# Mutating a nanobody against a bacterial PhnB-like protein

The target is a bacterial PhnB-like domain-containing protein: MTVRITPHLAFNGTCRDAFAFYAEVLGGEITLMMTHGESPMTDQFPPEWADAVLHATLTLDRGEISGADAPPEIYAKPAGTTVTLTFDDRDEAERVFTALAKGGSIYLDFAETFWSKGFGMCTDRYDQHWMINTVGEM

The starting nanobody, numbered sequentially rather than by an antibody scheme: QVQLQESGGGLVQPGGSLRLSCAASGSIASSDPVGWYRQAPGKQREPVAISDIEGITRYAEPVKGRFTISRDNAQNKVYLQMNSLKPEDTAVYYCWLYLIAGIGLSWGQGTQVTVSS

Predicted complex (target, then binder):
Amino acid sequence: MTVRITPHLAFNGTCRDAFAFYAEVLGGEITLMMTHGESPMTDQFPPEWADAVLHATLTLDRGEISGADAPPEIYAKPAGTTVTLTFDDRDEAERVFTALAKGGSIYLDFAETFWSKGFGMCTDRYDQHWMINTVGEM
Amino acid sequence: QVQLQESGGGLVQPGGSLRLSCAASGSIASSDPVGWYRQAPGKQREPVAISDIEGITRYAEPVKGRFTISRDNAQNKVYLQMNSLKPEDTAVYYCWLYLIAGIGLSWGQGTQVTVSS
Repeated sequence: MTVRITPHLAFNGTCRDAFAFYAEVLGGEITLMMTHGESPMTDQFPPEWADAVLHATLTLDRGEISGADAPPEIYAKPAGTTVTLTFDDRDEAERVFTALAKGGSIYLDFAETFWSKGFGMCTDRYDQHWMINTVGEM
Repeated sequence: QVQLQESGGGLVQPGGSLRLSCAASGSIASSDPVGWYRQAPGKQREPVAISDIEGITRYAEPVKGRFTISRDNAQNKVYLQMNSLKPEDTAVYYCWLYLIAGIGLSWGQGTQVTVSS
């Protein structure tokens, strides 16, 4: 297989704060944080864009999440797609769900289901959509 | 709410095979969890096979290696391939589906599987 998939999250100027938050909640390491001011084409953007994130990467144990700040004329509130995080440990999944949901909204509160020891769906305070799952026992 | 209808049950000799089918009345997303439960006479309903939100399959210990859950999302069907059947597999088999978008669990009406000489 020659394809790799990486979620890429769009933000309206909050990408740096969001990725610091995701690193705190999920662990892992921010392996790239590049702003427009650090770009070779920095003089092609207004000076107020110098701190906007051109590309960020959070590297996790088994994958990565990327993101960037979109210009206001391009930014659209995320919809129709969710990122799924699956944990072996229910207590860790619940901690992560609770942290991500804080300041956002809950679509499905974290609870045991027919097929999962713990599952929930939320939108975080940066408007990103999450499904938090725990590996079920059979 | 989606309605489910099982088929493919019947009488089979030990060592035989059956393929159960579960037809859904509406669209199922590939991420919607699906599974099979069974209930033998005088016993509680027990899980048999699950395909979770990531498509990872899990099986109850008595059926591991013999049963396979699969699905055809284009036809809105879920399958249970049952091989090397034993008399203790005799039960009514129910499919279930959880619609994440509608936050709802649906059950089929069941199909009888009888494994006997």

Every structure and outcome here is a computed prediction, not a laboratory measurement.

## Trial 1: Pro33Phe

Q: What happens when Pro33, in the nanobody's CDR1, becomes phenylalanine?

A: Pro33Phe is predicted to diminish binding sharply. The proline rests against the target's Trp115, whereas the mutant cannot be placed reliably on the target. Proline is compact and restrains the backbone, and either property may matter here. The starting design remains the incumbent.

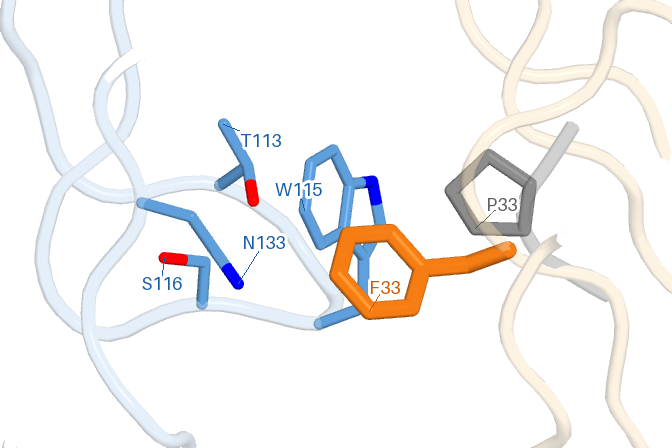
Pro33Phe overlaid on the earlier pose near target Trp115, with the old side chain gray, the new one orange and target residues blue. Here and below, any dashes link polar atoms that lie close in one sampled model; the text follows the consensus of the predictions, so the two can differ.

## Trial 2: Pro33Leu

Q: How does leucine fare at the same position?

A: Pro33Leu also ranks far lower and is dropped. No trustworthy pose emerges to show what replaces proline's contact with target Trp115. Leucine is nonpolar too, so hydrophobicity alone seems insufficient.

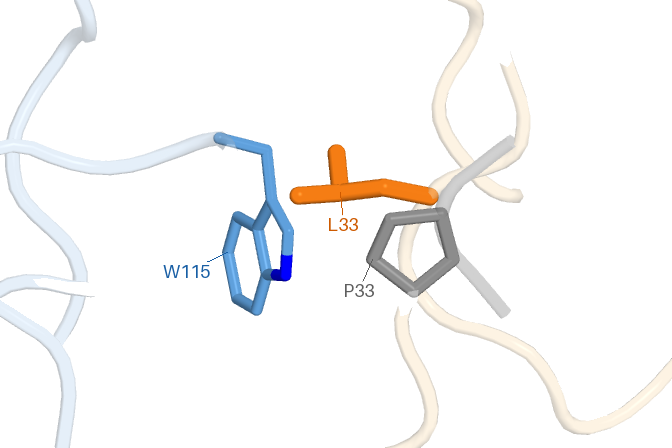
Pro33Leu overlaid on the earlier pose beside target Trp115.

## Trial 3: Glu54Leu + Tyr98Gly

Q: What comes of pairing leucine in CDR2 with glycine in CDR3?

A: Glu54Leu + Tyr98Gly scores far below the incumbent, which stays. Glu54 packs against and hydrogen-bonds to target Thr86, while Tyr98 only grazes target Leu108 and Trp115. Leucine cannot make that hydrogen bond, and glycine may loosen the loop, but the mutant's placement is uncertain and either change could be responsible.

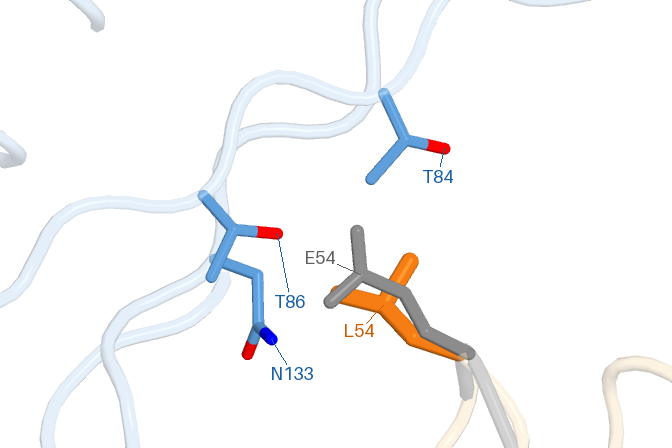
Glu54Leu overlaid on the earlier pose near target Thr84, Thr86 and Asn133.

## Trial 4: Trp96Met

Q: What does methionine do in place of Trp96 in CDR3?

A: Trp96Met is predicted to boost binding and becomes the incumbent. Tryptophan touches target Phe114 and Trp115, while methionine touches only Phe114. However, the nanobody's Pro33, Ile50 and Tyr98 all gain contact with Phe114, even as its framework Trp107 loses it. A slimmer, more flexible side chain probably lets the target's ring settle among these neighbors.

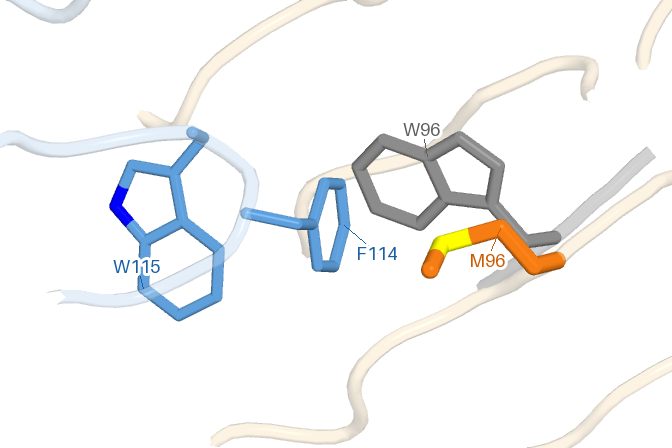
Trp96Met with target Phe114 and Trp115.

## Trial 5: Ile50Thr

Q: How does the complex respond to threonine at position 50 in CDR2?

A: Ile50Thr ranks about level with the incumbent and is not kept. Isoleucine reaches target Phe114, Trp115 and Met138, but the smaller, more polar threonine retains only Met138. The nanobody's Ile100 picks up target Phe119, which may offset the loss.

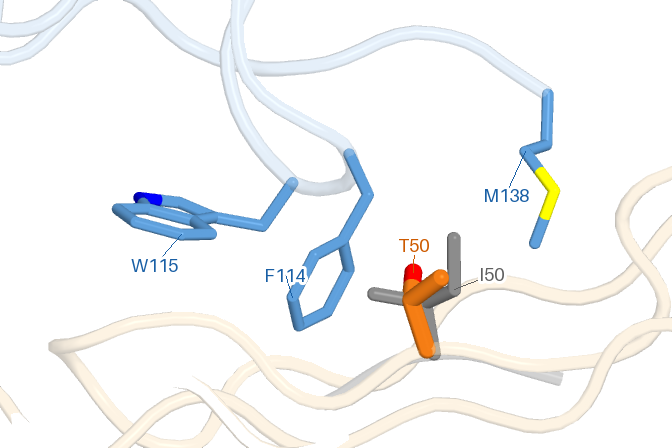
Ile50Thr with target Phe114, Trp115 and Met138.

## Trial 6: Pro33Asp

Q: What is the effect of a negative charge at position 33?

A: Pro33Asp is predicted to destabilize the complex severely and is discarded. Proline now lies against both target Phe114 and Trp115, and the mutant finds no dependable pose. Burying a charge there could be costly, but since two nonpolar replacements also fare badly, losing proline is the simpler explanation.

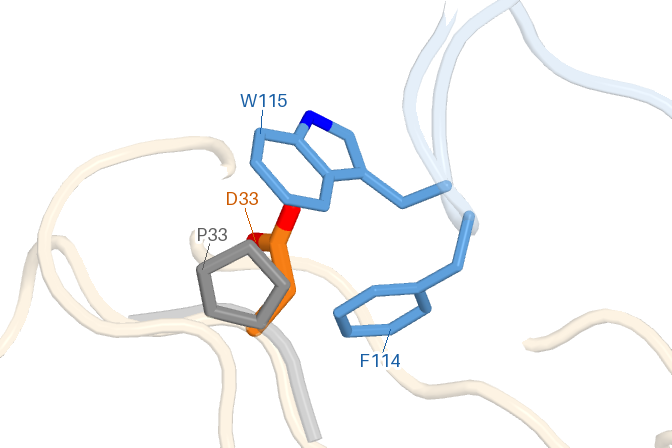
Pro33Asp overlaid on the earlier pose beside target Phe114 and Trp115.

## Trial 7: Pro33Leu + Tyr98Phe

Q: What if leucine at 33 comes with phenylalanine at 98?

A: Pro33Leu + Tyr98Phe falls far below the incumbent and is set aside. Both original residues contact target Phe114 and Trp115, and the mutant's binding mode is unresolved. Pro33Leu already ranks far lower alone, so this says little about removing tyrosine's hydroxyl.

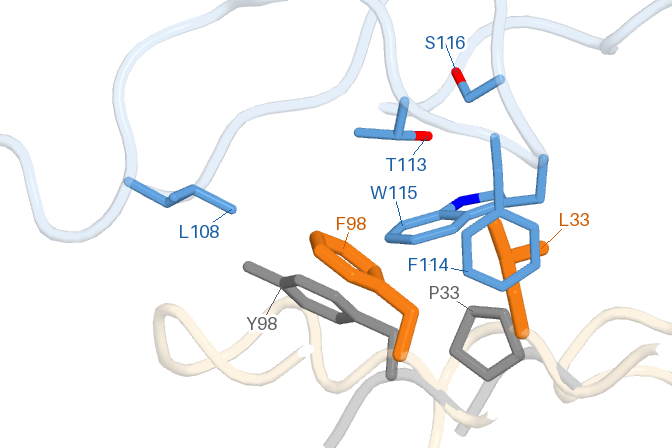
Pro33Leu + Tyr98Phe overlaid on the earlier pose near target Phe114 and Trp115.

## Trial 8: Tyr98Val + Ile103Val

Q: How do two valines in CDR3 perform?

A: Tyr98Val + Ile103Val is predicted to impair binding greatly, so the incumbent holds. Tyr98 leans on target Phe114 and Trp115, and Ile103 on target Tyr107. Shortening both may strip away packing, but without a credible pose or single mutants, their effects cannot be separated.

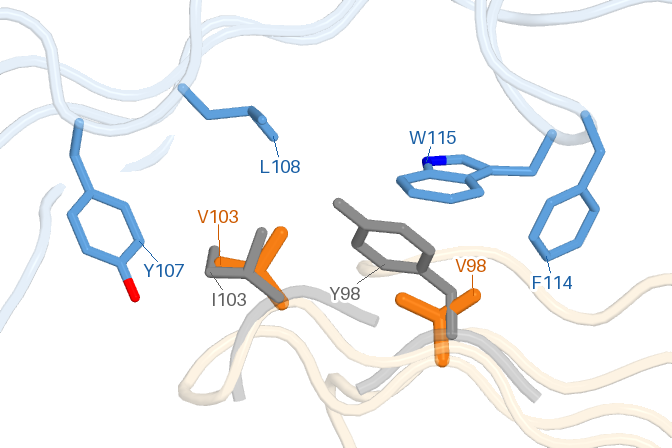
Tyr98Val + Ile103Val with target Tyr107, Leu108, Phe114 and Trp115.

## Trial 9: Leu105Phe

Q: What does an aromatic ring do at position 105 in CDR3?

A: Leu105Phe leaves predicted binding essentially unchanged and is not adopted. Leucine touches target Phe114, while phenylalanine makes no consistent contact with the target. The leucine's contact therefore looks dispensable.

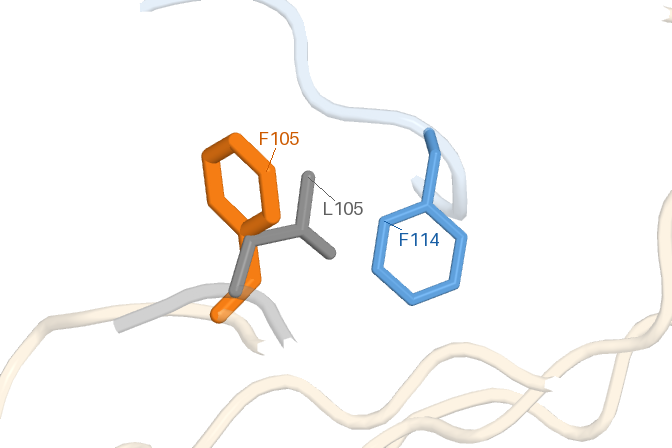
Leu105Phe with target Phe114.

## Trial 10: Ile50Met + Ile100Trp

Q: What follows from replacing one isoleucine in CDR2 and another in CDR3?

A: Ile50Met + Ile100Trp ranks far lower, leaving the incumbent in place. Ile50 contacts target Phe114, Trp115 and Met138, and Ile100 sits on Met121 and Met131 in the target's strands. The mutant has no convincing placement. Tryptophan may be too bulky for that surface, though it is never tested apart from the methionine.

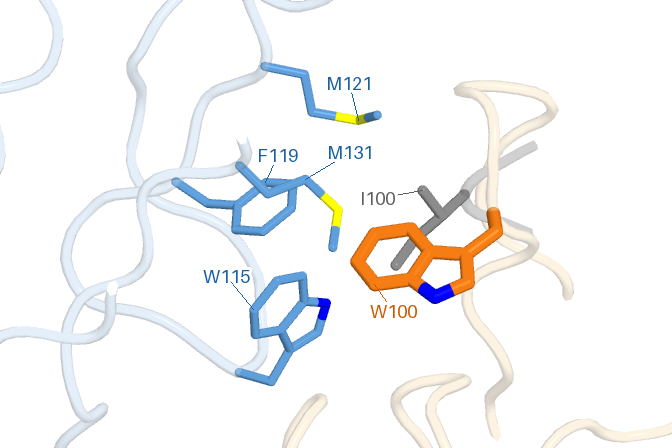
Ile100Trp with target Trp115, Phe119, Met121 and Met131.

## Trial 11: Gly35Ala + Ile50Phe

Q: What happens with alanine at 35 in CDR1 and phenylalanine at 50 in CDR2?

A: Gly35Ala + Ile50Phe scores above the incumbent and takes its place. Glycine has no stable target contact, whereas alanine's methyl group meets target Phe114. Phe50 keeps isoleucine's contacts with target Phe114, Trp115 and Met138 and adds Glu137, although the nanobody's Arg58 stops packing against target Gly136 and Glu137. Fuller nonpolar packing around the target's rings plausibly explains the gain, which belongs to the pair.

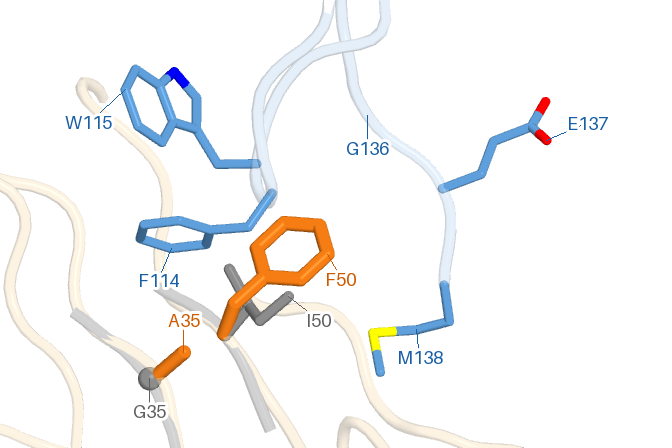
Gly35Ala + Ile50Phe with target Phe114, Trp115, Glu137 and Met138.

## Trial 12: Pro33Ile + Ala101Ser

Q: How does isoleucine at 33 fare alongside serine at 101 in CDR3?

A: Pro33Ile + Ala101Ser is predicted to diminish binding heavily and is rejected. Pro33 packs against target Phe114 and Trp115, and Ala101's backbone hydrogen-bonds to target Tyr107. Serine could in principle keep that bond, but the mutant's pose is too uncertain to tell. Earlier trials make the proline's loss the likelier cause.

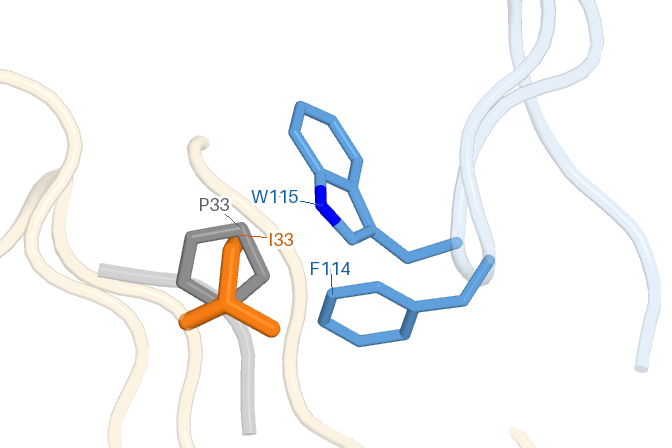
Pro33Ile with target Phe114 and Trp115.

## Trial 13: Ile53Val + Met96His

Q: What do valine at 53 in CDR2 and histidine at 96 in CDR3 bring?

A: Ile53Val + Met96His scores about the same, and the incumbent stays. Valine preserves isoleucine's contacts with target Trp115, Phe119 and Asn133 and adds Met131. Histidine touches target Phe114 just as methionine does, while the nanobody's Ile103 loses target Leu108. With most packing intact, the pair appears tolerated.

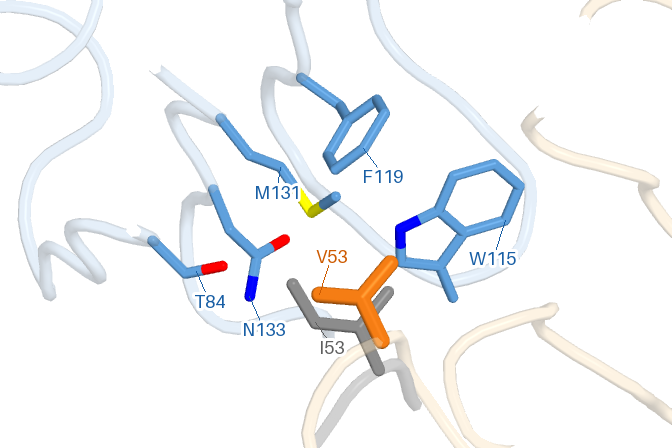
Ile53Val with target Trp115, Phe119, Met131 and Asn133.

## Trial 14: Met96Val + Tyr98Asp

Q: What is the result of putting valine at 96 and aspartate at 98?

A: Met96Val + Tyr98Asp is predicted to stabilize the complex and becomes the incumbent. Both positions still touch target Phe114, and Asp98 hydrogen-bonds to target Trp115, where tyrosine simply packed. The nanobody's framework Tyr37 gains Phe114, its Ile100 trades target Met131 for Trp115 and Phe119, and its Ile103 lets go of target Tyr107 and Leu108.

The smaller side chains may let the target's two rings nestle in, with aspartate supplying a polar anchor. Neither mutation is tried alone, so they share the credit.

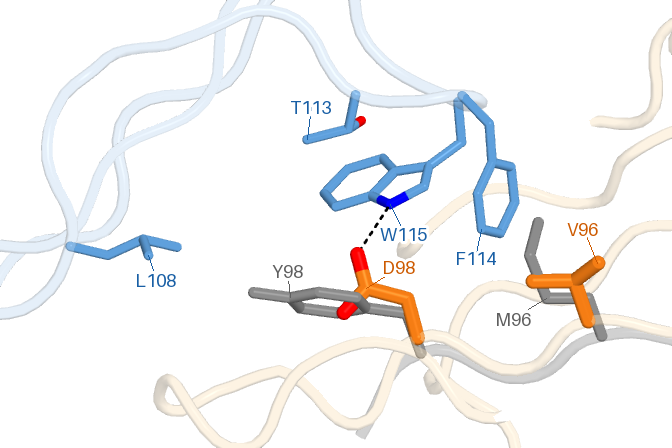
Met96Val + Tyr98Asp with target Phe114 and Trp115.

## Trial 15: Glu54Asn + Asp98Phe

Q: What happens when acidic residues in CDR2 and CDR3 turn neutral?

A: Glu54Asn + Asp98Phe ranks far below the incumbent and is not retained. Glu54 hydrogen-bonds to target Thr86 and Asp98 to target Trp115, and the mutant lacks a reliable pose. The shorter asparagine may not reach its partner and phenylalanine's ring cannot accept a conventional hydrogen bond, but this trial cannot apportion the loss.

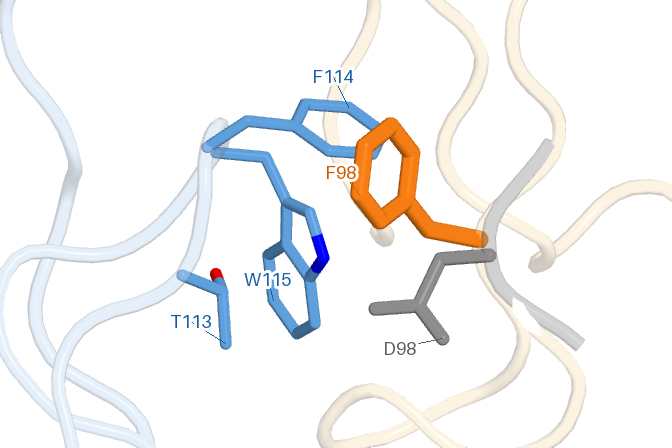
Asp98Phe, from the double mutant, overlaid on the earlier pose near target Phe114 and Trp115.

## Trial 16: Asp98Phe

Q: What does phenylalanine at 98 do by itself?

A: Asp98Phe alone is predicted to impair binding drastically and is dropped. Aspartate's contact with target Phe114 and hydrogen bond to Trp115 give way to an undefined pose. Tyrosine is accommodated here in earlier designs, so the missing polar group, or a poor fit with the changed neighbors, is a likelier cause than size alone. This mutation could account for the previous trial, leaving Glu54's importance unsettled.

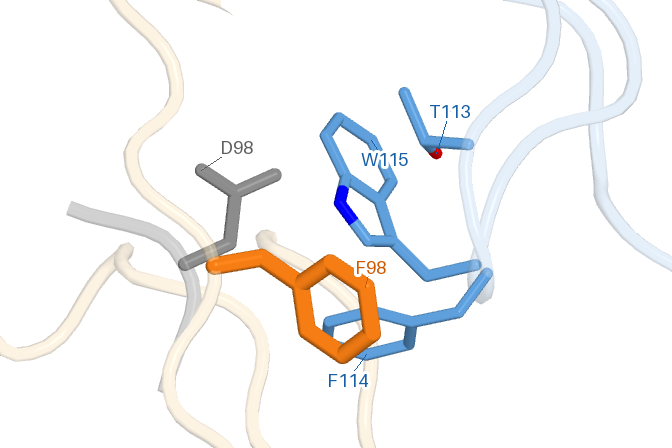
Asp98Phe overlaid on the earlier pose near target Thr113, Phe114 and Trp115.

## Trial 17: Tyr59Arg

Q: How does a positive charge at position 59 in CDR2 affect things?

A: Tyr59Arg makes no appreciable difference to predicted binding, so the incumbent stands. Tyrosine and arginine each just brush target Met138, suggesting that the position is too peripheral for its charge to matter much.

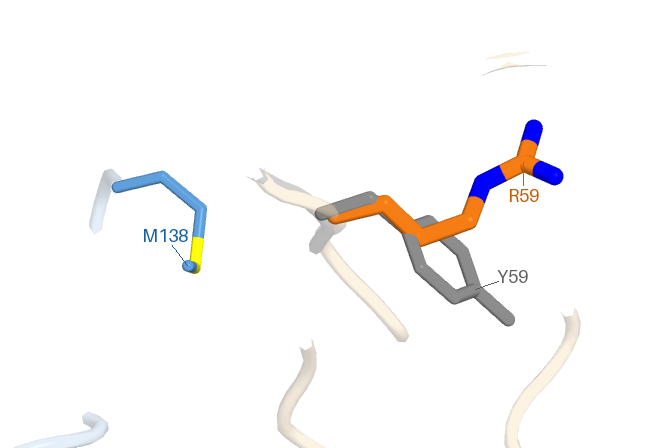
Tyr59Arg with target Met138.

## Trial 18: Tyr59Phe

Q: And what about phenylalanine at 59?

A: Tyr59Phe ties roughly with the incumbent and is not carried forward. Like tyrosine, it only skims target Met138, so the hydroxyl seems unimportant. The nanobody's Tyr37 loses its contact with target Phe114 at no evident cost.

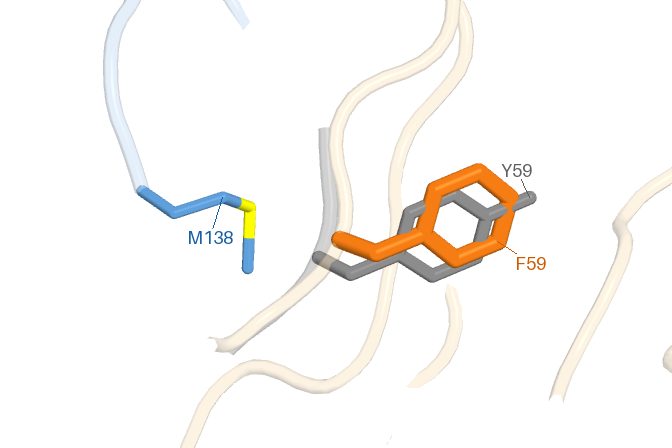
Tyr59Phe with target Met138.

## The final design

The best design overall comes from trial 14 and carries Gly35Ala + Ile50Phe + Trp96Val + Tyr98Asp. It ranks far higher than the start, though its predicted interface is only moderately confident.

Its sequence: QVQLQESGGGLVQPGGSLRLSCAASGSIASSDPVAWYRQAPGKQREPVAFSDIEGITRYAEPVKGRFTISRDNAQNKVYLQMNSLKPEDTAVYYCVLDLIAGIGLSWGQGTQVTVSS

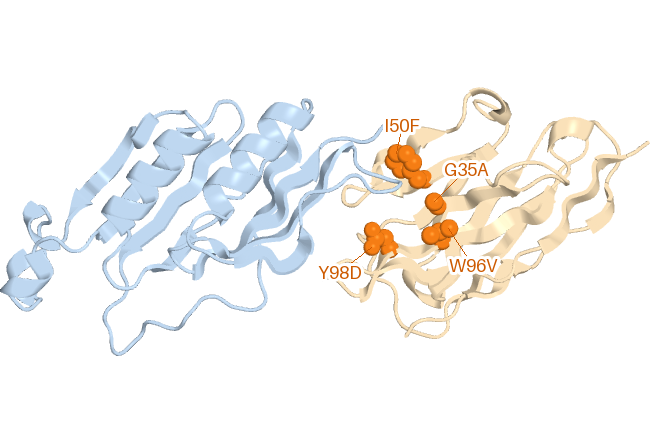
The final complex, with the target pale blue, the nanobody pale orange and side chains that differ from the start as orange spheres.

## What this target wants from a binder

The predictions favor a snug, mostly nonpolar cradle for the target's loop residues Phe114 and Trp115. On the nanobody, that means proline at 33, a side chain less bulky than tryptophan at 96, and a short hydrogen-bond acceptor at 98. Val96 and Asp98 are supported as a pair, as are the small Ala35 and the aromatic Phe50, which also reaches the target's Gly136 to Met138.

Around this core, the nanobody's Ile53 and Ile100 lay aliphatic side chains on target Trp115 and nearby strand residues. Its Glu54 hydrogen-bonds to target Thr86 and its Arg58 to the backbone of target Gly136, though none of these four is tested alone. Nanobody positions 59 and 105 tolerate the substitutions tried.

Above all, the predictions argue against replacing the nanobody's Pro33 or swapping its Asp98 for phenylalanine. More tentatively, since the evidence comes from double mutants, they discourage tryptophan at 100, glycine or valine at 98, and giving up Glu54.